Biochemist: How does an antibody grip a surface where charged glutamates sit among leucine, isoleucine and tyrosine side chains? The target is an ovomucoid-like protein from Galleriinae, or possibly one domain of it.

Target: MDYKVLFLLALSVTCLSADETASSTCACPKIYAPVCASNGETYNSPCEFRCHAEEINLETGATIYIIRNGRCERE

Starting antibody Fv: VH: QVQLVQSGGEVKKPGASVKVSCKASGYTLTNSLISWVRQAPGQGLEWMGWIWAFDGSTNYEQKFQGRVTMTTDTSTGTAYMELRSLTSDDTAVYYCARIRLTYGSSYSYRRMDVWGQGTTVTVSS VL: DIQLTQSPDSLAVSLGERATINCKSSQSLLYSPRAEKYRAWYQQKPGQPPKLLIYWLSIRESGVPDRFSGSGSGTDFTLTISSLQAEDVAVYYCQQRYRGPYTFGGGTKVDIK

The predicted pose of the binder on its target:
Amino acid sequence: MDYKVLFLLALSVTCLSADETASSTCACPKIYAPVCASNGETYNSPCEFRCHAEEINLETGATIYIIRNGRCERE
Amino acid sequence: QVQLVQSGGEVKKPGASVKVSCKASGYTLTNSLISWVRQAPGQGLEWMGWIWAFDGSTNYEQKFQGRVTMTTDTSTGTAYMELRSLTSDDTAVYYCARIRLTYGSSYSYRRMDVWGQGTTVTVSS
Amino acid sequence: DIQLTQSPDSLAVSLGERATINCKSSQSLLYSPRAEKYRAWYQQKPGQPPKLLIYWLSIRESGVPDRFSGSGSGTDFTLTISSLQAEDVAVYYCQQRYRGPYTFGGGTKVDIK
């Protein structure tokens, strides 16, 4: 019982103080429906792809896109 | 080892064109943008544009629209920047730099992480 | 079209003292809060290409000493070198990125007093 509360508090502190990743702004359902994108990466879902594609576009101006359903053959 | 190796320096006359090469080694060219940045003598850095080798898409700075063409040859892993109708104002060191478009903890798309050594182009009358 | 004004043009600082470099972007981006994050700082020594120091406003590139820090909000952002070392003598450039173009500031030459 208390173990789960301690984990949540530890995760909150870690998120606030340590790891500011590019993907920290994505909120997607935990659904595994992989897609292969034009940047050579596999995303776990179209939602995760769309979130990261938006971040890439806002900074670089480049538009990545899904090239097929399923995982990339070689990453 | 990841590297960008550029072609050698060139001397050109006004009105000519120059084509600078940037050969990538140690990574897959199609997963990144190749950005071109120039620096005139004693001056700051000036971004010219980027090309994405995967689909050939480009983004040129407005100042260079109509005078610059960026291309890639994926079979050799090489990016090219051609600047036409040269004037003395184009005398500069030209750099290529990589922006990876990969997702991951490396934050690769947020930075120009690997730079070429620079190519000096001198335009003299 | 973003304009970056970098100040000062040159700066002389005693060894071990703080160096502060300022960069101001045009007012046209005040209503785009994500654009404040797309700011970087580069170091360039003679005969070398630029080297990334700070990206995403305040994140140090791997291998960059912790005496380098970036901060800012609105149109203004700053590179601070908390304790200047001899190897920090260089020209420093700010950069703003937002859907391309990648705009650089004019540079600040840092020397030891």
């Amino acid at each position: 019982m208390d173990y789960k509360v301690l984990f949540l508090l530890a995760l909150s502190v870690t998120c606030l103080s340590a790891d500011e990743t590019a993907s920290s702004t994505c909120a997607c359902p935990k659904i595994y429906a992989p897609v292969c994108a034009s940047n050579g990466e596999t995303y776990n879902s179209p939602c995760e792809f769309r979130c990261h594609a938006e971040e890439i576009n806002l900074e670089t101006g480049a538009t990545i896109y899904i090239i097929r359903n399923g995982r990339c053959e070689r990453e | 080892q990841v590297q960008l190796v550029q072609s050698g320096g060139e001397v050109k006359k006004p009105g000519a064109s120059v084509k600078v090469s940037c050969k990538a080694s140690g990574y897959t060219l199609t997963n990144s943008l190749i950005s071109w940045v120039r620096q005139a003598p004693g001056q700051g850095l000036e971004w010219m544009g980027w090309i994405w080798a995967f689909d050939g898409s480009t983004n040129y700075e407005q100042k260079f629209q109509g005078r610059v063409t960026m291309t890639t040859d994926t079979s050799t892993g090489t990016a090219y920047m051609e600047l036409r109708s040269l004037t003395s104002d184009d005398t500069a060191v030209y750099y290529c730099a990589r922006i990876r478009l990969t997702y991951g903890s490396s934050y690769s798309y947020r930075r120009m992480d690997v730079w070429g050594q620079g190519t000096t182009v001198t335009v003299s009358s | 079209d973003i304009q970056l004004t970098q100040s000062p043009d040159s700066l002389a600082v005693s060894l071990g003292e703080r160096a502060t470099i300022n960069c101001k972007s045009s007012q046209s981006l005040l209503y785009s809060p994500r654009a404040e994050k797309y700011r970087a700082w580069y170091q360039q020594k003679p005969g070398q290409p630029p080297k990334l120091l700070i990206y995403w406003l305040s994140i140090r590139e791997s291998g960059v000493p912790d005496r380098f820090s970036g901060s800012g909000s609105g149109t203004d952002f700053t590179l601070t070198i908390s304790s200047l070392q001899a190897e920090d003598v260089a020209v420093y450039y700010c950069q703003q990125r937002y859907r391309g173009p990648y705009t650089f500031g004019g540079g600040t030459k840092v020397d030891i007093k």

Structural biologist: It has to cover the greasy groups while giving the acids polar partners. All structures and outcomes here are computed: a model's assessment of the interface decides each verdict, and nothing is measured. H: and L: mark the antibody's heavy and light chains, each numbered sequentially; unprefixed residues are the target's.

Biochemist: What does H:Leu33→Phe + H:Leu101→Phe + H:Arg110→Ile do?

Structural biologist: Both leucines touch Ala62, the H:Leu101 backbone hydrogen-bonds to Asn39, and H:Arg110 forms a salt bridge with Glu59. The candidate ranks far lower, with no reliable pose. Crowding around Ala62 or the lost charge pair could be responsible.

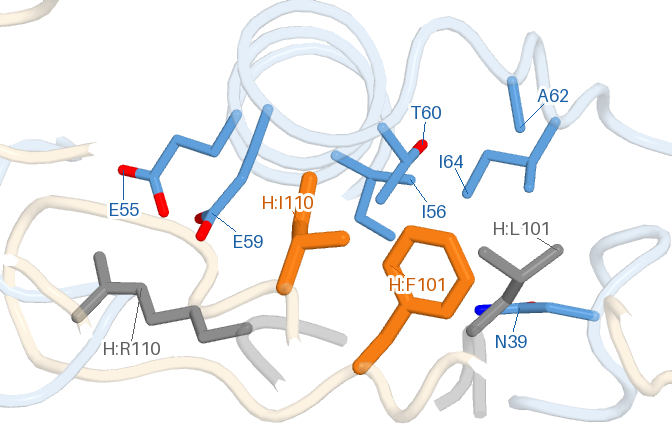
H:Leu101→Phe and H:Arg110→Ile near Asn39, Glu59 and Ala62, with old side chains gray, new ones orange and target residues blue. Dashes in these pictures mark polar contacts in a single prediction; some don't hold up in repeat predictions, and the text doesn't count them.

Biochemist: And H:Asn31→Leu + H:Tyr103→Pro + H:Ser108→Lys?

Structural biologist: H:Asn31 grazes Asn39 and Gly40, while H:Ser108 has no steady partner. H:Tyr103 lies against Tyr43 and His52, its backbone bonding to Glu41. Predicted binding is stronger, making this the best design so far. The new residues themselves touch little, but L:Tyr38 gains a hydrogen bond to Glu55 and H:Arg110 reaches Thr60. The heavy chain's third loop may settle differently, though no single change can be credited.

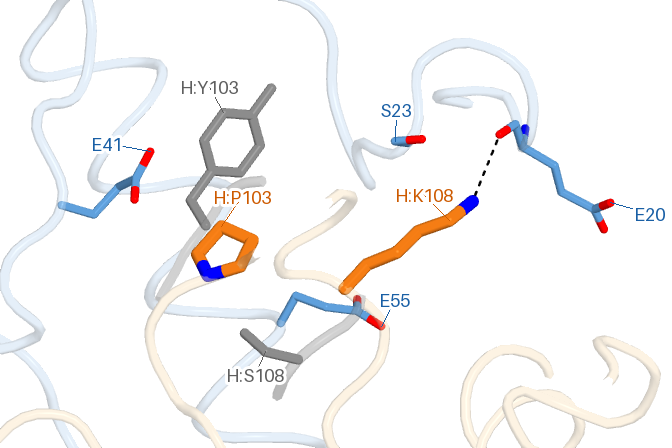
H:Tyr103→Pro and H:Ser108→Lys, with Glu41 and Glu55.

Biochemist: Building on that, H:Leu33→Asn + L:Arg34→Lys + L:Lys37→Arg?

Structural biologist: H:Leu33 now touches Thr60 and Ala62, L:Arg34 touches Thr25 and Leu58, and L:Lys37 is free. The model finds binding much less likely and cannot place the antibody confidently. Charge is preserved, so lost nonpolar contact or altered side-chain shape may matter.

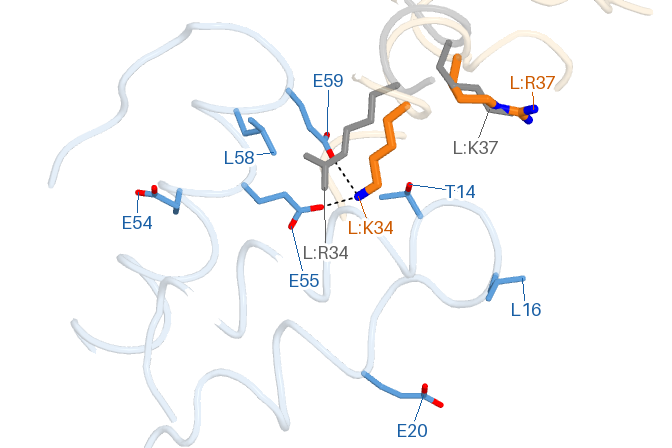
L:Arg34→Lys and L:Lys37→Arg, with Glu55, Leu58 and Glu59.

Biochemist: What about H:Phe54→Leu + H:Leu101→Ser + L:Tyr38→Asn?

Structural biologist: H:Phe54 rests on Ser38, Tyr65 and Ile67, H:Leu101 holds its backbone bond to Asn39, and L:Tyr38 covers Glu55, Leu58 and Glu59. Predicted binding is far weaker, and the pose is uncertain. All three side chains shrink, probably leaving too little surface buried.

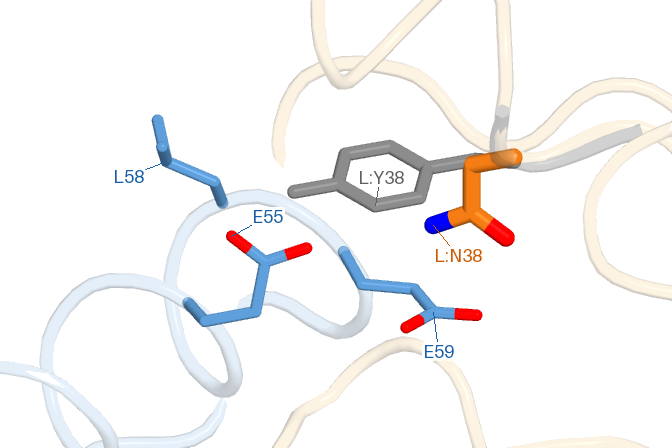
L:Tyr38→Asn beside Glu55, Leu58 and Glu59.

Biochemist: How does H:Asp55→Trp + H:Ser106→His + H:Lys108→Tyr fare?

Structural biologist: Only H:Asp55 has a steady contact, a hydrogen bond to Tyr65. This ranks much lower, without a dependable pose. Tryptophan cannot accept that bond as a carboxylate does, which may contribute.

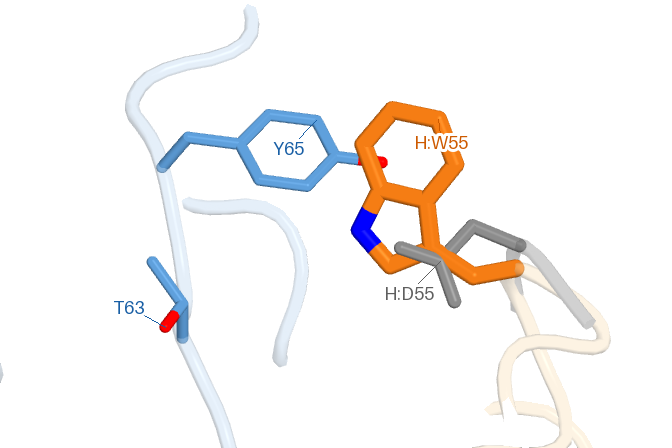
H:Asp55→Trp near Thr63 and Tyr65.

Biochemist: And H:Tyr107→Asp + L:Tyr98→Asn + L:Arg99→Pro?

Structural biologist: H:Tyr107 is free by now. Both light-chain residues touch Leu58, L:Arg99 also through a backbone-to-backbone hydrogen bond. The changes are predicted to weaken binding greatly, and no clear pose emerges. Proline may distort that backbone pairing, while aspartate brings negative charge toward an acidic surface.

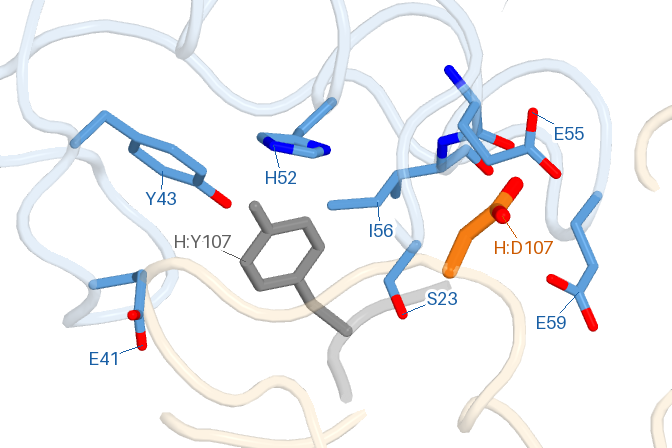
H:Tyr107→Asp, with Glu41, His52 and Glu55.

Biochemist: What happens with H:Phe54→Trp + H:Tyr107→Ser + L:Arg97→Asn?

Structural biologist: H:Phe54 sits on the Tyr65 patch, H:Tyr107 is unengaged, and L:Arg97 pairs with Glu59. The ranking drops sharply and the placement becomes doubtful. Asparagine cannot keep the salt bridge, and the larger ring may fit poorly.

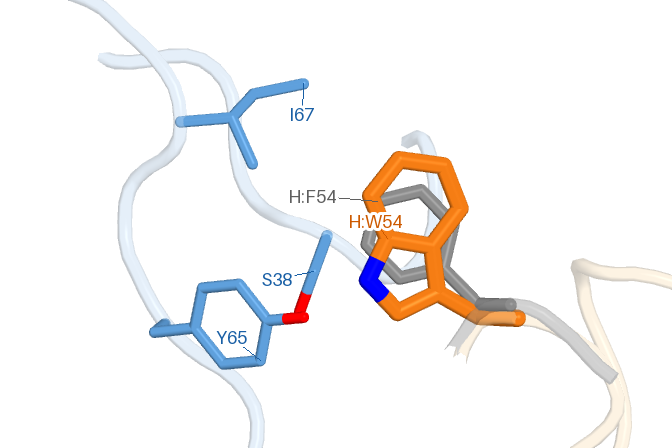
H:Phe54→Trp beside Ser38, Tyr65 and Ile67.

Biochemist: And H:Leu31→Val + H:Tyr107→Leu + L:Tyr38→Phe?

Structural biologist: H:Leu31 brushes Asn39 and Gly40, H:Tyr107 has no partner, and L:Tyr38 hydrogen-bonds to Glu55. Predicted binding is essentially unchanged, so the changes are not kept. H:Val31 meets Asn39, H:Leu107 stays free, and L:Phe38 loses Glu55 but still covers Leu58 and Glu59. The hydroxyl seems dispensable, unless the valine compensates.

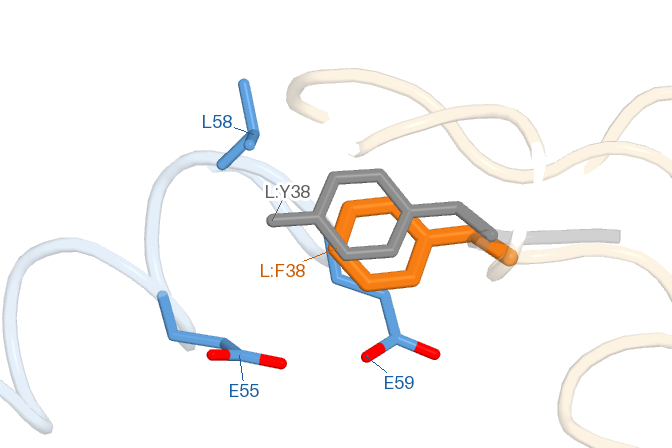
L:Tyr38→Phe beside Glu55, Leu58 and Glu59.

Biochemist: What of H:Leu33→Gly + L:Tyr38→Trp + L:Tyr102→Phe?

Structural biologist: H:Leu33 contacts Thr60 and Ala62, L:Tyr38 lies along the helix carrying Glu55 and Glu59, and L:Tyr102 skims Thr60. By the model, binding is far less likely, with no settled pose. Glycine may leave a cavity, and tryptophan may crowd the helix.

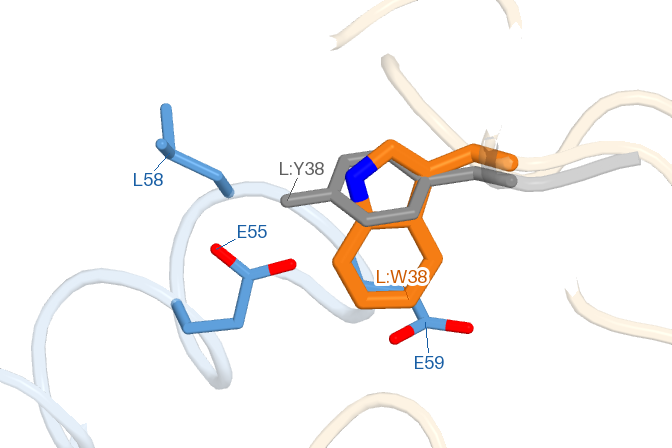
L:Tyr38→Trp near Glu55, Leu58 and Glu59.

Biochemist: And H:Phe54→Asp + L:Arg34→Lys + L:Tyr38→Phe?

Structural biologist: H:Phe54 covers Tyr65 and Ile67, and both light-chain residues touch Leu58. The candidate ranks far lower and lacks a trustworthy pose. L:Phe38 is tolerated in the earlier combination, so suspicion falls on the other two, particularly a carboxylate against a nonpolar patch.

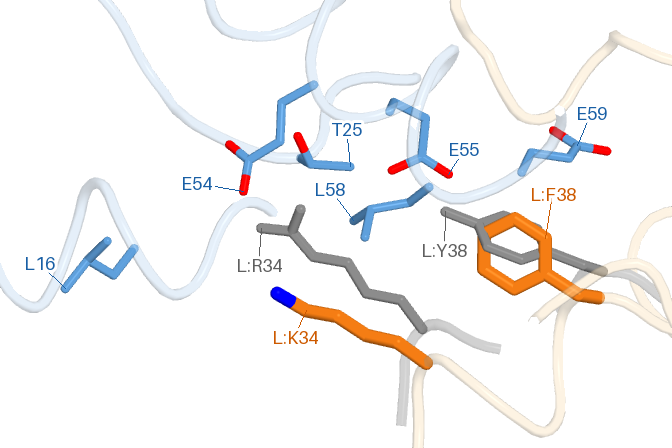
L:Arg34→Lys and L:Tyr38→Phe, with Thr25, Glu55 and Leu58.

Biochemist: How about H:Leu33→Ile + H:Asp55→Glu + L:Lys37→Glu?

Structural biologist: H:Leu33 meets Thr60 and Ala62, H:Asp55 bonds to Tyr65, and L:Lys37 has no steady contact. Predicted binding is much weaker, with the pose unresolved. The first two changes are subtle, so either exact geometry matters or the charge reversal repels the target's glutamates.

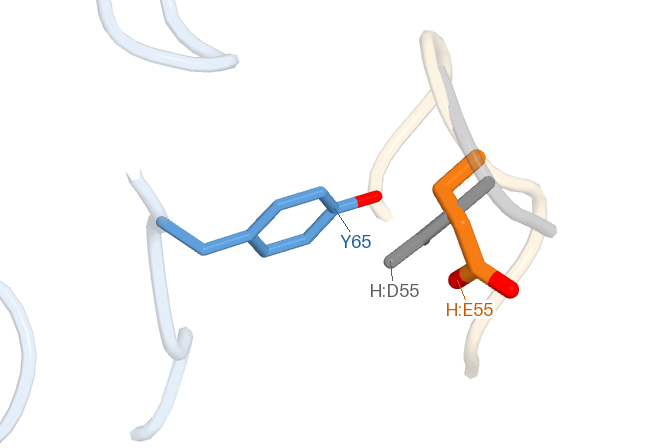
H:Asp55→Glu beside Tyr65.

Biochemist: And H:Phe54→Ser + L:Tyr38→Met + L:Gly100→Glu?

Structural biologist: The two rings cover the Tyr65 patch and the helix, respectively, and L:Gly100 pairs backbones with Thr60. This ranks far lower, with no convincing placement. Both rings are gone, and glutamate adds bulk and charge where the backbones approach; any of these could hurt.

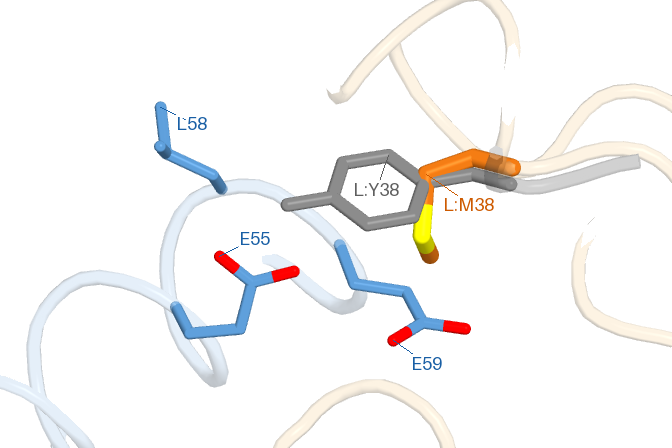
L:Tyr38→Met near Glu55, Leu58 and Glu59.

Biochemist: What does H:Thr102→Trp + H:Ser106→Asp + H:Arg110→Asn give?

Structural biologist: H:Thr102 grazes Asn39 and Glu41, H:Ser106 is free, and H:Arg110 spans Ile56 and Thr60 while pairing with Glu59. Binding is much less likely by the model, which finds no firm pose. The loop loses a positive charge and gains a negative one, plausibly a poor match for these glutamates.

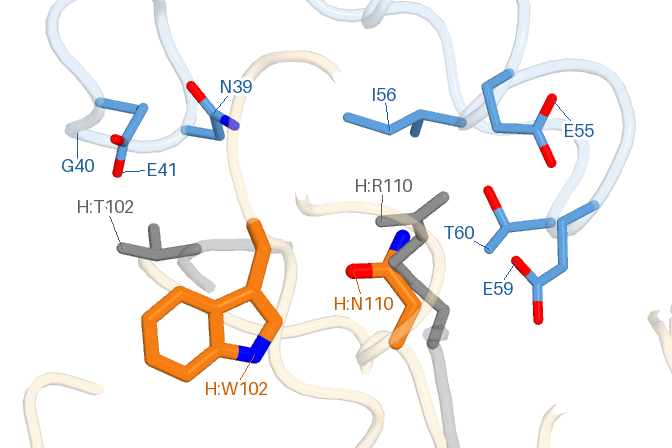
H:Arg110→Asn and H:Thr102→Trp, with Glu41, Ile56 and Glu59.

Biochemist: And H:Lys108→Thr + H:Arg110→Ile + L:Tyr38→Arg?

Structural biologist: H:Lys108 is unengaged, H:Arg110 pairs with Glu59, and L:Tyr38 bonds to Glu55 and covers Leu58. The candidate ranks lower, and the pose shifts. L:Arg38 bridges Glu55 and Glu59, H:Thr108 hydrogen-bonds to His52 and Glu55, and H:Ile110 keeps only Thr60. Those new bonds apparently do not repay the losses, which include the ring's packing and L:Arg99's backbone bond to Leu58.

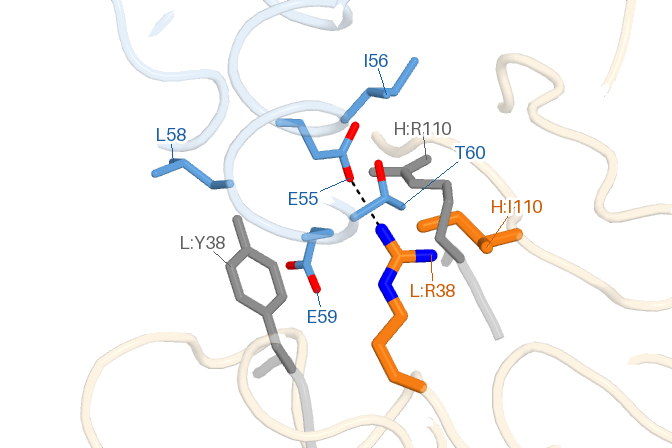
H:Arg110→Ile and L:Tyr38→Arg, with Glu55, Leu58, Glu59 and Thr60.

Biochemist: What about H:Trp52→Asn + H:Asp55→Asn + H:Arg110→Ile?

Structural biologist: H:Trp52 lies across Ser38, Ile64 and Tyr65, H:Asp55 bonds to Tyr65, and H:Arg110 pairs with Glu59. These changes are predicted to weaken binding severely, leaving no credible pose. Stripping both the strand region and the helix of partners probably costs too much.

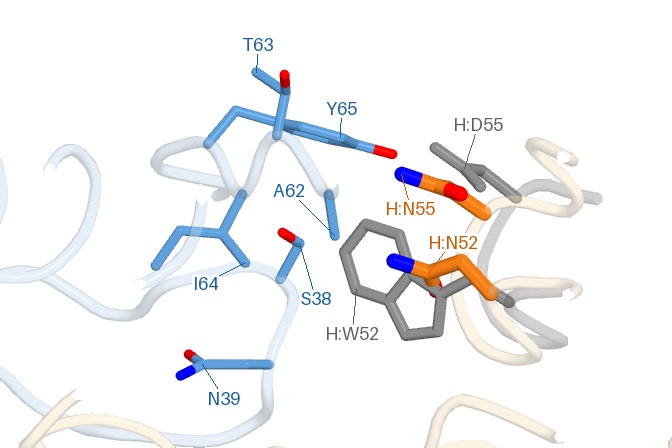
H:Trp52→Asn and H:Asp55→Asn near Ser38, Ile64 and Tyr65.

Biochemist: And H:Leu31→Phe + H:Pro103→Thr + H:Tyr107→Gly?

Structural biologist: H:Leu31 only brushes Asn39 and Gly40, H:Pro103 skims Glu41, and H:Tyr107 is free. This ranks higher and becomes the best design so far. H:Phe31 packs against Ser38, Asn39 and Gly40. H:Thr103 hydrogen-bonds to Glu41 and Tyr43 and touches His52, with the backbone NH that proline lacks and a hydroxyl. H:Gly107 makes no steady contact, but H:Arg110 gains a salt bridge to Glu55. Better packing and polar pairing probably both help, though their shares are unknown.

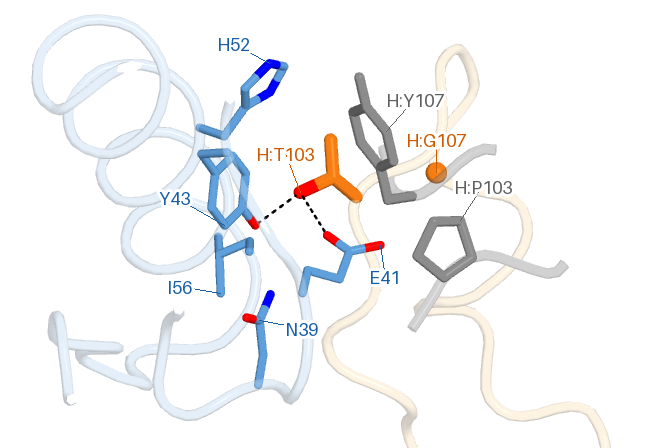
H:Pro103→Thr and H:Tyr107→Gly, with Glu41, Tyr43 and His52.

Biochemist: From there, H:Phe31→Leu + H:Lys108→Thr + L:Tyr38→Arg?

Structural biologist: H:Phe31 covers Ser38 through Gly40, H:Lys108 has no steady partner, and L:Tyr38 lies on Glu55, Leu58 and Glu59. Predicted binding is far weaker, with no assured pose. Losing two packed rings is a plausible cause.

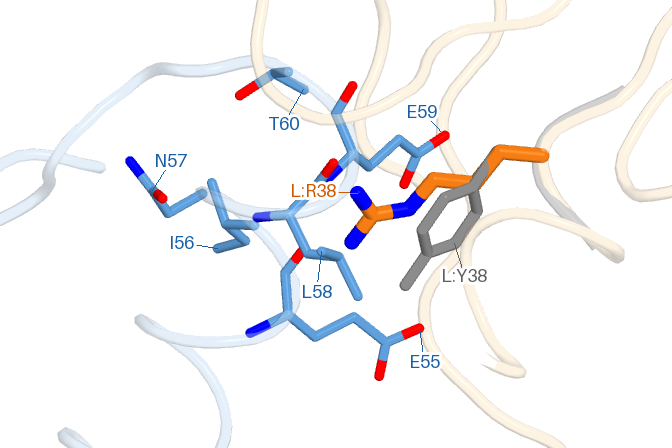
L:Tyr38→Arg, with Glu55, Asn57, Leu58 and Glu59.

Biochemist: And H:Thr30→Ser + H:Lys108→Thr + L:Tyr38→Arg?

Structural biologist: Of these, only L:Tyr38 steadily touches the target, along the helix. Again the ranking is far lower and the pose unreliable. H:Phe31 stays this time, pointing to the two shared changes. I suspect the lost tyrosine ring, though H:Lys108 might help indirectly.

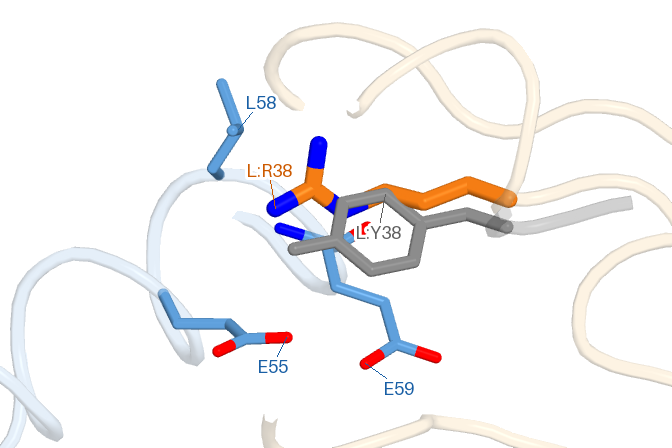
L:Tyr38→Arg beside Glu55, Leu58 and Glu59.

Biochemist: Which design comes out best overall?

Structural biologist: The one carrying H:Asn31→Phe + H:Tyr103→Thr + H:Tyr107→Gly + H:Ser108→Lys relative to the start. It ranks far higher than the starting antibody, with a confidently predicted interface.

Final design: VH: QVQLVQSGGEVKKPGASVKVSCKASGYTLTFSLISWVRQAPGQGLEWMGWIWAFDGSTNYEQKFQGRVTMTTDTSTGTAYMELRSLTSDDTAVYYCARIRLTTGSSGKYRRMDVWGQGTTVTVSS VL: DIQLTQSPDSLAVSLGERATINCKSSQSLLYSPRAEKYRAWYQQKPGQPPKLLIYWLSIRESGVPDRFSGSGSGTDFTLTISSLQAEDVAVYYCQQRYRGPYTFGGGTKVDIK

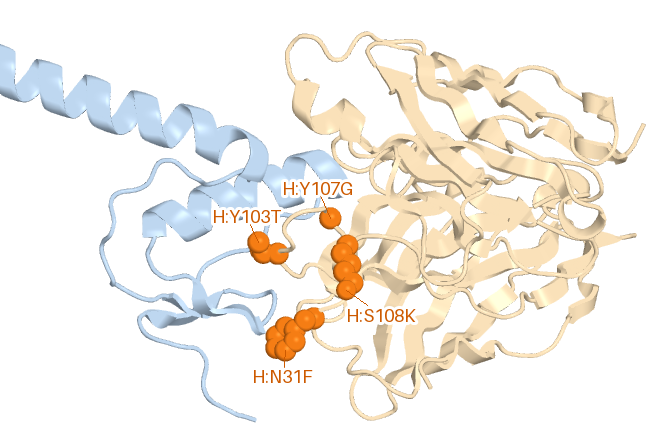
The final complex, with the target pale blue, the antibody pale orange and side chains that differ from the start as orange spheres.

Biochemist: So what does this target want from a binder?

Structural biologist: The predictions favor aromatic cover with well-placed charges, although changes always come in threes, so each position's role is inferred. H:Trp50 lies over Gly61 and Ala62, H:Trp52 and H:Phe54 cover the Ile64, Tyr65 and Ile67 patch, and H:Asp55 bonds to Tyr65. Nearby, they favor a ring at H:31 against Ser38 through Gly40, and a small hydrogen-bonding residue at H:103 for Glu41 and Tyr43.

Along the helix, they favor arginines at H:110, L:34 and L:97 for Glu55 and Glu59, tyrosine or phenylalanine at L:38 over Leu58, and an intact backbone bond from L:99. H:107 needs no large side chain.

They argue against adding acids near the glutamates, removing those arginines, or trading the L:38 ring for a charge. Every candidate that replaces H:Leu33, H:Phe54 or H:Asp55 ranks far lower, even with similar side chains, so those are best left alone.